# Nanobody recognition of a phage portal protein

The target was a phage portal protein, or possibly one domain of it. The site comprised a helical surface, an adjacent strand and a loop rich in charged residues. All structures and binding changes described here were predicted by computation, and none was observed experimentally.

Target sequence: MSDLSVFFAQNASIEVTEEVVVSERFKAKDSTQPVPWKLRSMTEEEDEYIRKAVTKRVKGKNGVYTTETDHNEYLAKLAVTSVVFPNLKDVDLQKSYGVLGAESLLRKMLLPGEYTTLLQKVQEINGFDKDMNELVDEVKN

Starting nanobody sequence: QVQLQESGGGLVQAGGSLRLSCAASGSWSSQKRMGWYRQAPGKQREFVAISKGDKTKLAGSVKGRFTISRDNAKNTVYLQMNSLEPEDTAVYYCNVRLFRFDYWGQGTQVTVSA

Predicted complex (target, then binder):
């Protein structure tokens, strides 16, 4: 048998982490450099849990049930799950923005373009749409 | 359930132009990838163009002739096809992808006669 030891949970680096600049607006005292955010990858089990949470059955016009997915909520939950730092679940941080909950916190903290940047990095660290990493240049359409 | 409404296909003479559109029903993030693939008889489905955010990519065989654009408010993607050639004849499929969610249209026939 080949050696399975590298695949055991205690021996594997299961989680990929990455520091990324999401926003230029958060800087340490006396620093001109933005504080990077720390992201982590998630397991298939975590992604499945989120997908189930945002997908519901709805009754269609002919009485046949179909599924509906709230794609915006999916992305919000995925982003909250991926952010290790800052701790979006910190109660004092949430209170400083006048909100409850990590998803609301993200919406208060980030400009729309910064939120888009975060979602792009979350997609990349989890290996979604690997062929999209080849979209490096805008080609005049 | 997501539905993709494709339109704009048809018969055109070589050198002509067509514009395809595809609207995705439902609620969507601006982070969705929208694009076009095509399948000629007897061939595998091939990439034509994709758009995600403010980025686009086109297949080399269509660069300079095709243009992809999108209207995020309408969740609609367009493929402007100019200088059409007989080898562009295929069924063109709309694709919308958001992370693990991957949706395909039924396809629209484009036929370019010599």
């Amino acid at each position: 048998m080949s050696d399975l030891s590298v695949f055991f949970a205690q021996n594997a680096s299961i989680e990929v982490t990455e520091e990324v600049v999401v926003s230029e607006r958060f800087k340490a005292k006396d620093s001109t450099q933005p504080v990077p955010w720390k992201l982590r990858s998630m397991t298939e089990e975590e992604d499945e849990y989120i997908r189930k949470a945002v997908t519901k059955r709805v009754k269609g016009k002919n009485g046949v049930y179909t599924t509906e997915t709230d794609h915006n909520e999916y992305l919000a939950k995925l982003a909250v799950t991926s952010v290790v730092f800052p701790n979006l679940k910190d109660v004092d941080l949430q209170k400083s923005y006048g909100v409850l909950g990590a998803e609301s916190l993200l919406r208060k903290m980030l400009l729309p373009g910064e939120y888009t940047t975060l979602l792009q990095k979350v997609q990349e660290i989890n290996g979604f749409d690997k062929d999209m990493n080849e979209l490096v240049d805008e080609v005049k359409n | 359930q997501v539905q993709l409404q494709e339109s704009g296909g048809g018969l055109v003479q070589a050198g002509g132009s067509l514009r395809l559109s595809c609207a995705a029903s439902g609620s969507w993030s601006s982070q969705k990838r929208m694009g076009w693939y095509r399948q000629a008889p007897g061939k595998q489905r091939e990439f034509v163009a994709i758009s995600k955010g403010d980025k686009t990519k086109l297949a080399g065989s269509v660069k300079g002739r095709f243009t992809i654009s999108r209207d995020n408010a309408k969740n609609t993607v367009y493929l402007q096809m100019n200088s059409l050639e007989p080898e562009d004849t295929a069924v063109y499929y709309c694709n919308v992808r958001l992370f693990r969610f991957d949706y395909w249209g039924q396809g629209t026939q484009v036929t370019v006669s010599a």

Residues are numbered sequentially along each chain, without an antibody numbering scheme. In the starting complex, the nanobody's CDR1 lay along target H71, N72, L75 and L119, while CDR2 reached target Q123, M132 and L135. CDR3 covered a surface that included target R51, H71, Y74 and F128. Each variant was built from the best design so far and compared with it.

## CDR3 and its neighbouring loops

The W28L, Q31A, R100G form of the binder was predicted to grip the target far less tightly. In the starting design, binder W28 and Q31 had rested on target H71 and L119, respectively, while binder R100 formed salt bridges with target E44 and D47. The variant could not be placed reliably on the target, so the loss could not be traced to any one replacement. The starting design was kept.

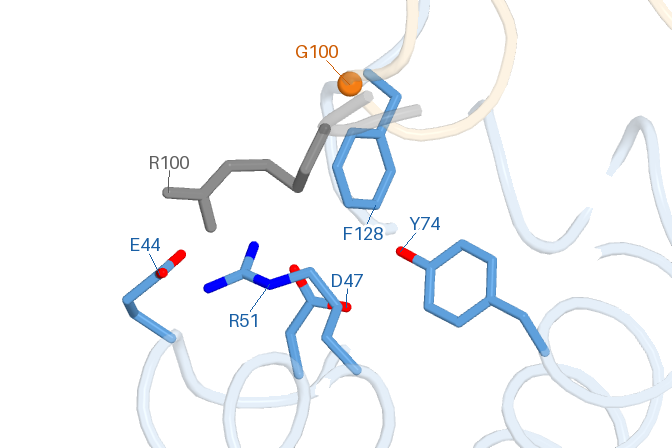
R100G near target E44, D47, R51, Y74 and F128, with the old side chain in gray, the new one in orange and target residues in blue. In every panel, a dashed line is a polar contact in that particular model; the text goes by what most predictions agree on, which may be fewer bonds.

With S27Y, F99L and F101S, the predicted interaction suffered severely, and the variant was discarded. Binder S27 had made a backbone hydrogen bond to target H71, and F99 had lain against target Y74, L75, L78, Q123 and F128. Binder F101 had covered target R51, T69, H71 and Y74, a broad surface that serine could hardly span. Losing that ring may have mattered, but again no dependable binding arrangement emerged to test the idea.

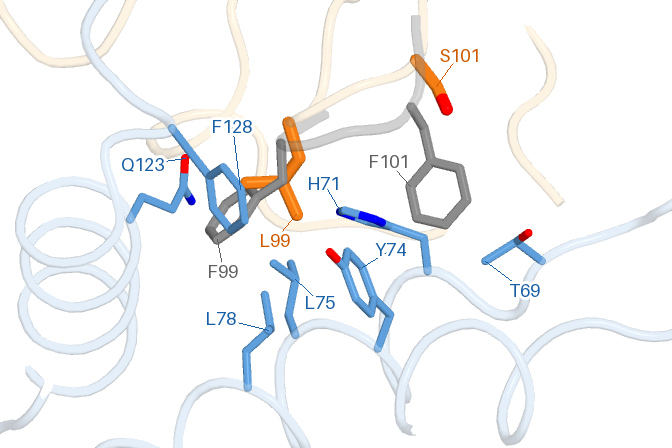
F99L and F101S among target T69, H71, Y74, L75, L78, Q123 and F128.

No effect on affinity was expected from K52R and L58Y, and neither was retained. Binder K52 had hydrogen-bonded to target Q123 and touched M132, whereas arginine paired with target D129. Binder L58 had only grazed target V139, and tyrosine found no stable partner. Although binder D54 and T56 gained backbone bonds to target E138 and V136, the new contacts apparently just offset the old.

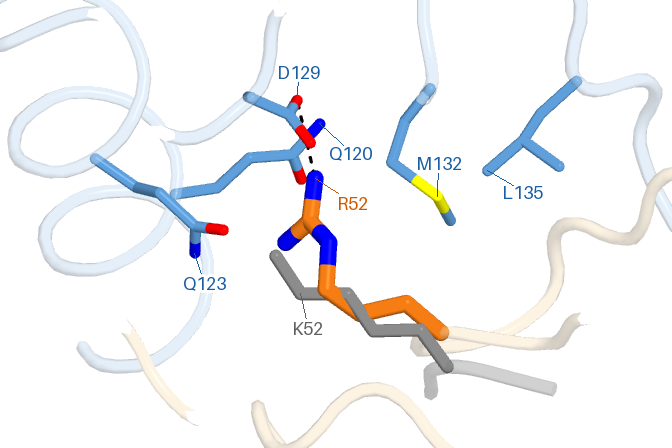
K52R beside target Q120, Q123, D129, M132 and L135.

The S30A, R100S form was predicted to grip the target more tightly and became the best design so far. Binder position 30 made no lasting contact before or after, which pointed to position 100 without isolating it. Arginine there had reached two acidic residues, but had also brought its positive charge close to target R51. Serine hydrogen-bonded to target D47, R51 and Y74 and still touched F128. A small, neutral hydroxyl plausibly suited this patch of mixed charge better.

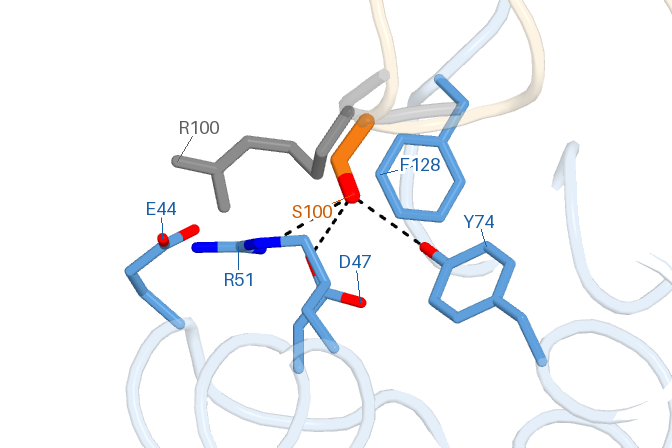
R100S with target E44, D47, R51, Y74 and F128.

## The helical surface around H71 and L75

The modelled interaction suffered with Q31W and Y103S, so both were set aside. Tryptophan at binder position 31 kept the glutamine's contacts with target L75 and L119 and added T116. Serine at 103, however, lost the tyrosine's hydrogen bond and packing against target H71. The binder shifted, and its S27 and W28 also left H71. Either the added bulk or the missing tyrosine could have been responsible.

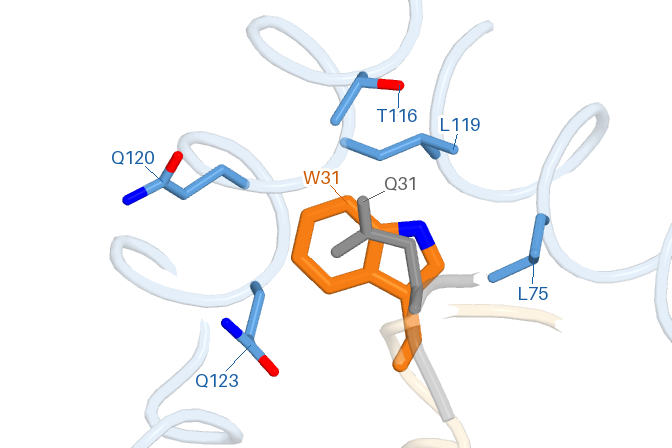
Q31W against target L75, T116, L119, Q120 and Q123.

The computed effect of F99G on affinity was beneficial, and this single replacement was carried forward. Phenylalanine had contacted target Y74, L75, L78, Q123 and F128, whereas glycine only brushed Y74, Q123 and F128. In exchange, binder Q31 gained hydrogen bonds to target Q123 and the T116 backbone, and the backbone of binder S100 bonded to target Y74. Removing the ring probably let the loops settle into better polar contacts. Extensive packing had therefore been no guarantee that a side chain was helping.

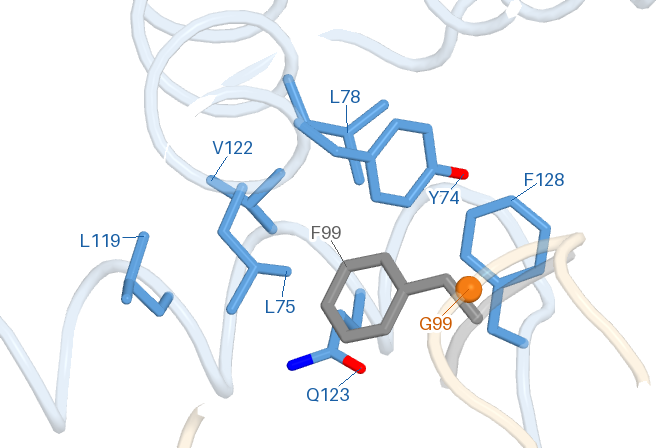
F99G amid target Y74, L75, L78, L119, V122, Q123 and F128.

The W28H, L98I, Y103T form was predicted to hold the target less tightly and was not pursued. Histidine at binder position 28 moved from target H71 to N72 and L75, hydrogen-bonding to N72, while isoleucine at 98 preserved the leucine's packing on H71 and L75. Threonine at 103 could not replace the tyrosine's contacts with H71, and binder Q1 and S27 lost backbone bonds. This second setback involving Y103 suggested that its long, hydroxyl-bearing ring was useful.

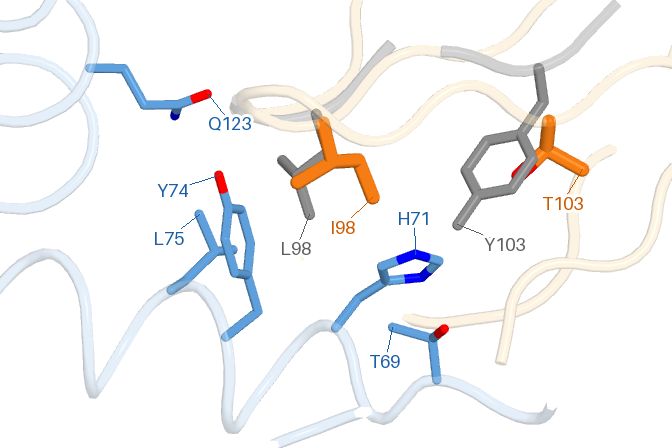
L98I and Y103T near target T69, H71, Y74, L75 and Q123.

## CDR1 and CDR2 between the helices and the loop

The predicted interaction was essentially unaffected by K52F and L98I, leaving the best design so far unchanged. Binder K52 gave up a hydrogen bond to target Q123 and a salt bridge with D129, and phenylalanine instead lay across target Q120, Q123 and D129. Isoleucine again kept the contacts of binder L98. The binder moved, with gains and losses elsewhere, and aromatic packing seemed a roughly even trade for the lysine's polar bonds.

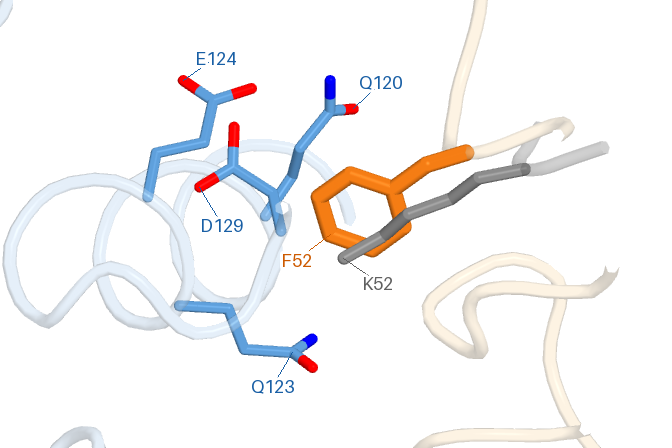
K52F beside target Q120, Q123, E124 and D129.

For W28L and I50V, no appreciable effect on affinity was expected, and the pair was not adopted. Leucine at binder position 28 scarcely reached target H71, while valine at 50 still met target M132. Binder Q1 lost its backbone bond with target T67. Neither the large tryptophan ring nor the extra carbon of isoleucine appeared essential.

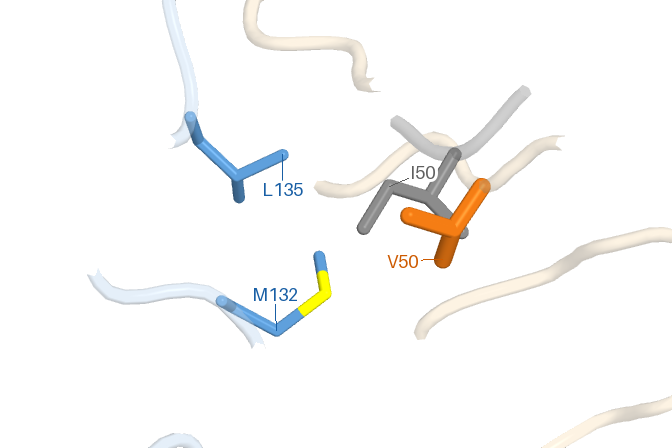
I50V next to target M132 and L135.

The S29F, R33P form was predicted to grip far less tightly and was rejected. Binder S29 had lightly touched target N72 and L75, but phenylalanine found no consistent contact. Proline at 33 lay against target D129 and M132 without the arginine's salt bridges to D129 and D131, and the binder shifted. Besides removing a charge, proline restricts the backbone and lacks an amide hydrogen, so it may have distorted the end of CDR1.

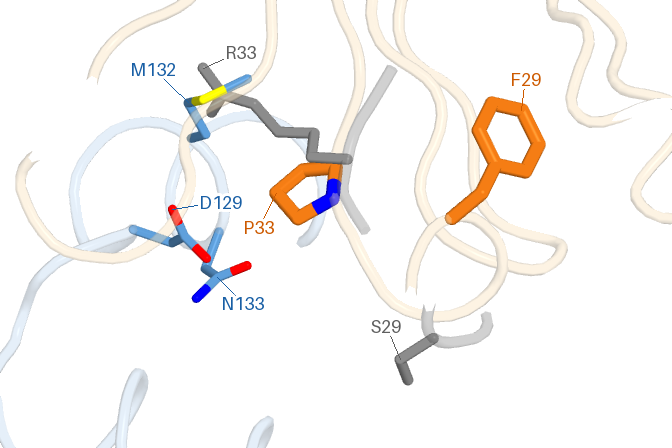
R33P and S29F with target D129, M132 and N133, the old binder laid onto the new pose.

With S29N, L58F and L98I, the modelled interaction was about the same, and none was kept. Binder N29 added a hydrogen bond to target N72, F58 only skimmed target D137, and I98 packed as leucine had. Binder G99 gained a backbone bond to target Q123, but S27 and W28 lost H71, and R33 lost its salt bridge with D129. These changes apparently cancelled.

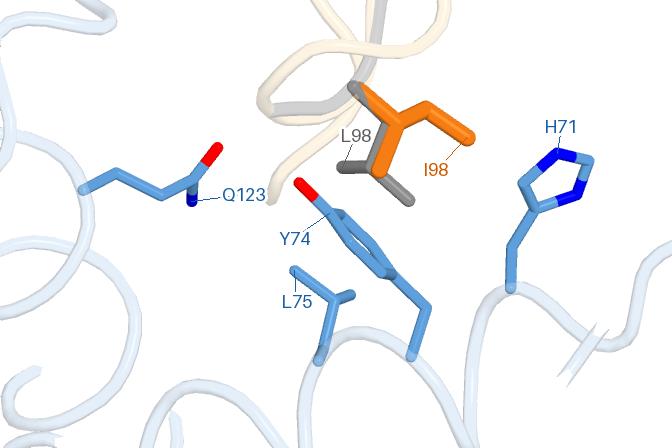
L98I near target H71, Y74, L75 and Q123.

The predicted effect of Q31A, R33I and K52F was beneficial, giving a new best design so far. Alanine at binder position 31 shed the glutamine's side-chain bonds but stayed on target L119 and bonded to Q123 through its backbone. Isoleucine at 33 exchanged salt bridges for packing on target D129, and phenylalanine at 52 spread over target Q120, Q123, E124 and D129. As the binder shifted, its K55 paired with target E124 and its G99 backbone bonded to Q123. Since K52F had earlier brought no gain alongside L98I, the benefit probably depended on the accompanying replacements, perhaps because smaller neighbours allowed a closer fit.

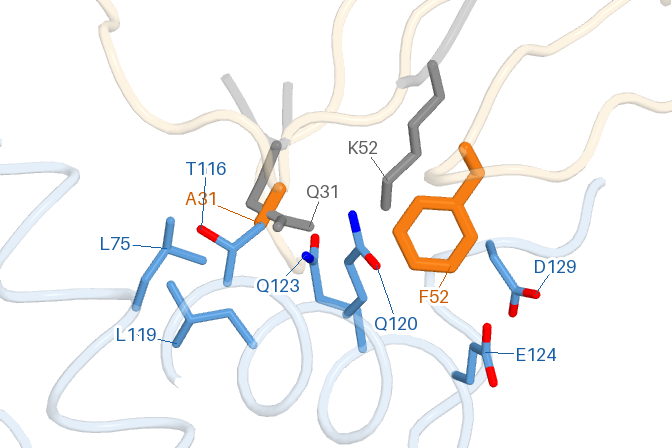
Q31A and K52F with target L75, T116, L119, Q120, Q123, E124 and D129.

## Along the target loop from F128

The R97H, L98H, G99M form was predicted to bind far less tightly and was dropped. Binder R97 had bonded to the backbone of target K130, L98 had rested on target H71 and L75, and the G99 backbone had bonded to target Q123. The variant yielded no trustworthy complex. Restoring bulk at 99 may have crowded the interface, consistent with F99G, although the histidines could also have been at fault.

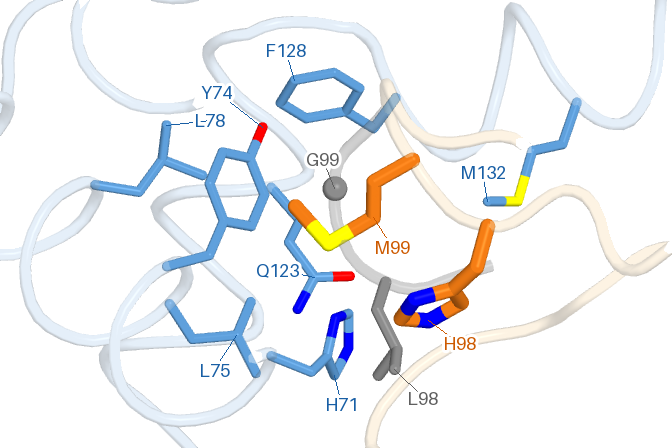
G99M and L98H among target H71, Y74, L75, L78, Q123, F128 and M132.

The computed interaction suffered with I33V, L58F and Y103D, and the best design so far stood. Valine at binder position 33 made only glancing contact with target D129, where isoleucine had packed. Phenylalanine at 58 lost the leucine's contact with target V139 and its backbone bond with D137, and aspartate at 103 lost target H71. New contacts from binder W28 and Y37 did not compensate. Every replacement of Y103 had now accompanied a decline, though none was tested alone.

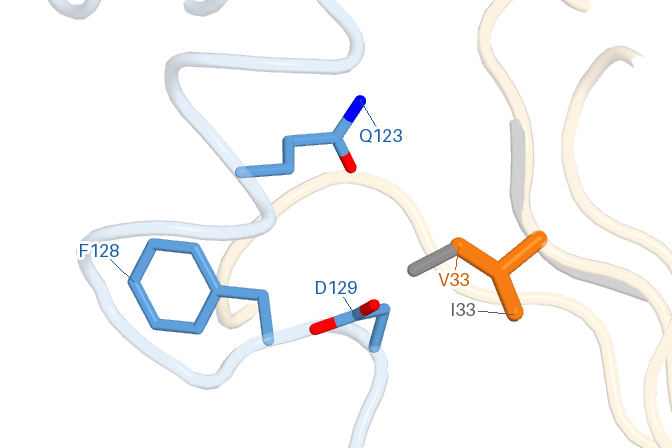
I33V beside target Q123, F128 and D129.

The expected effect of A31G, R97Y and S100F on affinity was strongly detrimental, and they were discarded. Binder G31 kept the backbone bond to target Q123 but lost L119, while Y97 traded the arginine's hydrogen bond for packing on target F128 and K130. Phenylalanine at 100 lay on target R51, without the serine's side-chain bonds to D47, R51 and Y74. The binder shifted, and its I33 and F52 lost contacts. The result supported the inference that position 100 needed a small polar group.

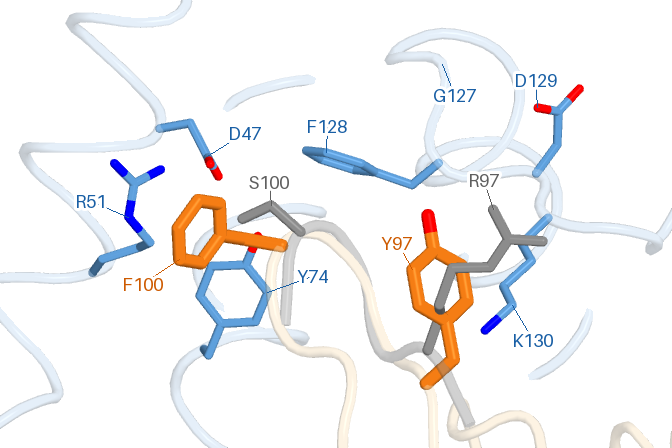
S100F and R97Y near target D47, R51, Y74, G127, F128, D129 and K130.

The W28L, K57N form was predicted to grip more tightly, and both replacements were retained. Binder position 28 had no persistent contact before or after. Asparagine at 57 gave up the lysine's salt bridge with target D129, instead bonding to the backbones of D131 and M132 and packing on M132. Binder Y37 and I50 also engaged target D131. K57N was the likelier contributor, its short amide being well suited to an exposed loop backbone, but it was not isolated.

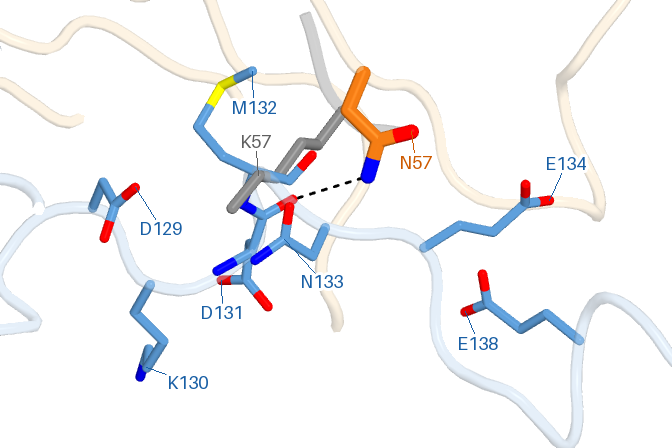
K57N along target D129, K130, D131, M132, N133, E134 and E138.

## The complete interface

The W28L, K57N variant was the best design overall, with a confidently modelled interface and far stronger predicted binding than the start. It carried W28L, S30A, Q31A, R33I, K52F, K57N, F99G and R100S.

Final nanobody sequence: QVQLQESGGGLVQAGGSLRLSCAASGSLSAAKIMGWYRQAPGKQREFVAISFGDKTNLAGSVKGRFTISRDNAKNTVYLQMNSLEPEDTAVYYCNVRLGSFDYWGQGTQVTVSA

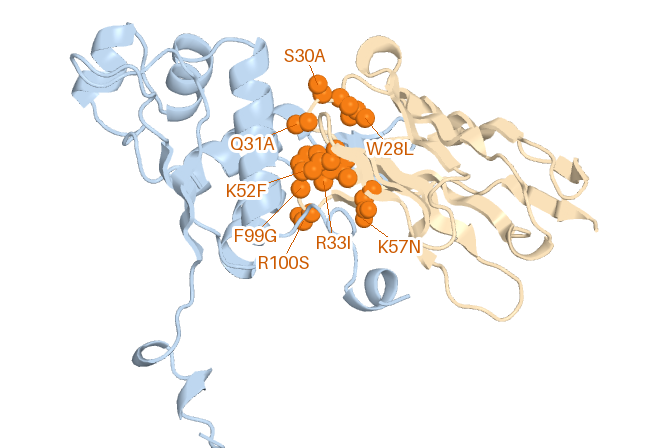
The final complex, with the target in pale blue, the binder in pale orange and side chains that differ from the start as orange spheres.

On the helical surface, the predictions favored aromatic binder residues F101 and Y103 around target H71, with leucine or isoleucine at 98. Beside them, they favored glycine at 99, whose backbone could reach target Q123, and a small hydroxyl at 100 for target D47, R51 and Y74. Toward the loop, the preferred combination was binder A31 on target L119, I33 on D129 and F52 across Q120, Q123, E124 and D129. Polar support came from binder K55 to target E124, Y37 to D131, and N57 and R97 to the loop backbone. Binder positions 28 and 30 made no lasting contact in the final design.

The predictions argued against bulk at 99 or 100, a positive charge beside target R51, proline at 33 and shortened side chains at 101 or 103, although only F99G was tested alone. Despite its many charges, this site was predicted to prefer a close fit with neutral hydrogen bonds to several of the salt bridges it could offer.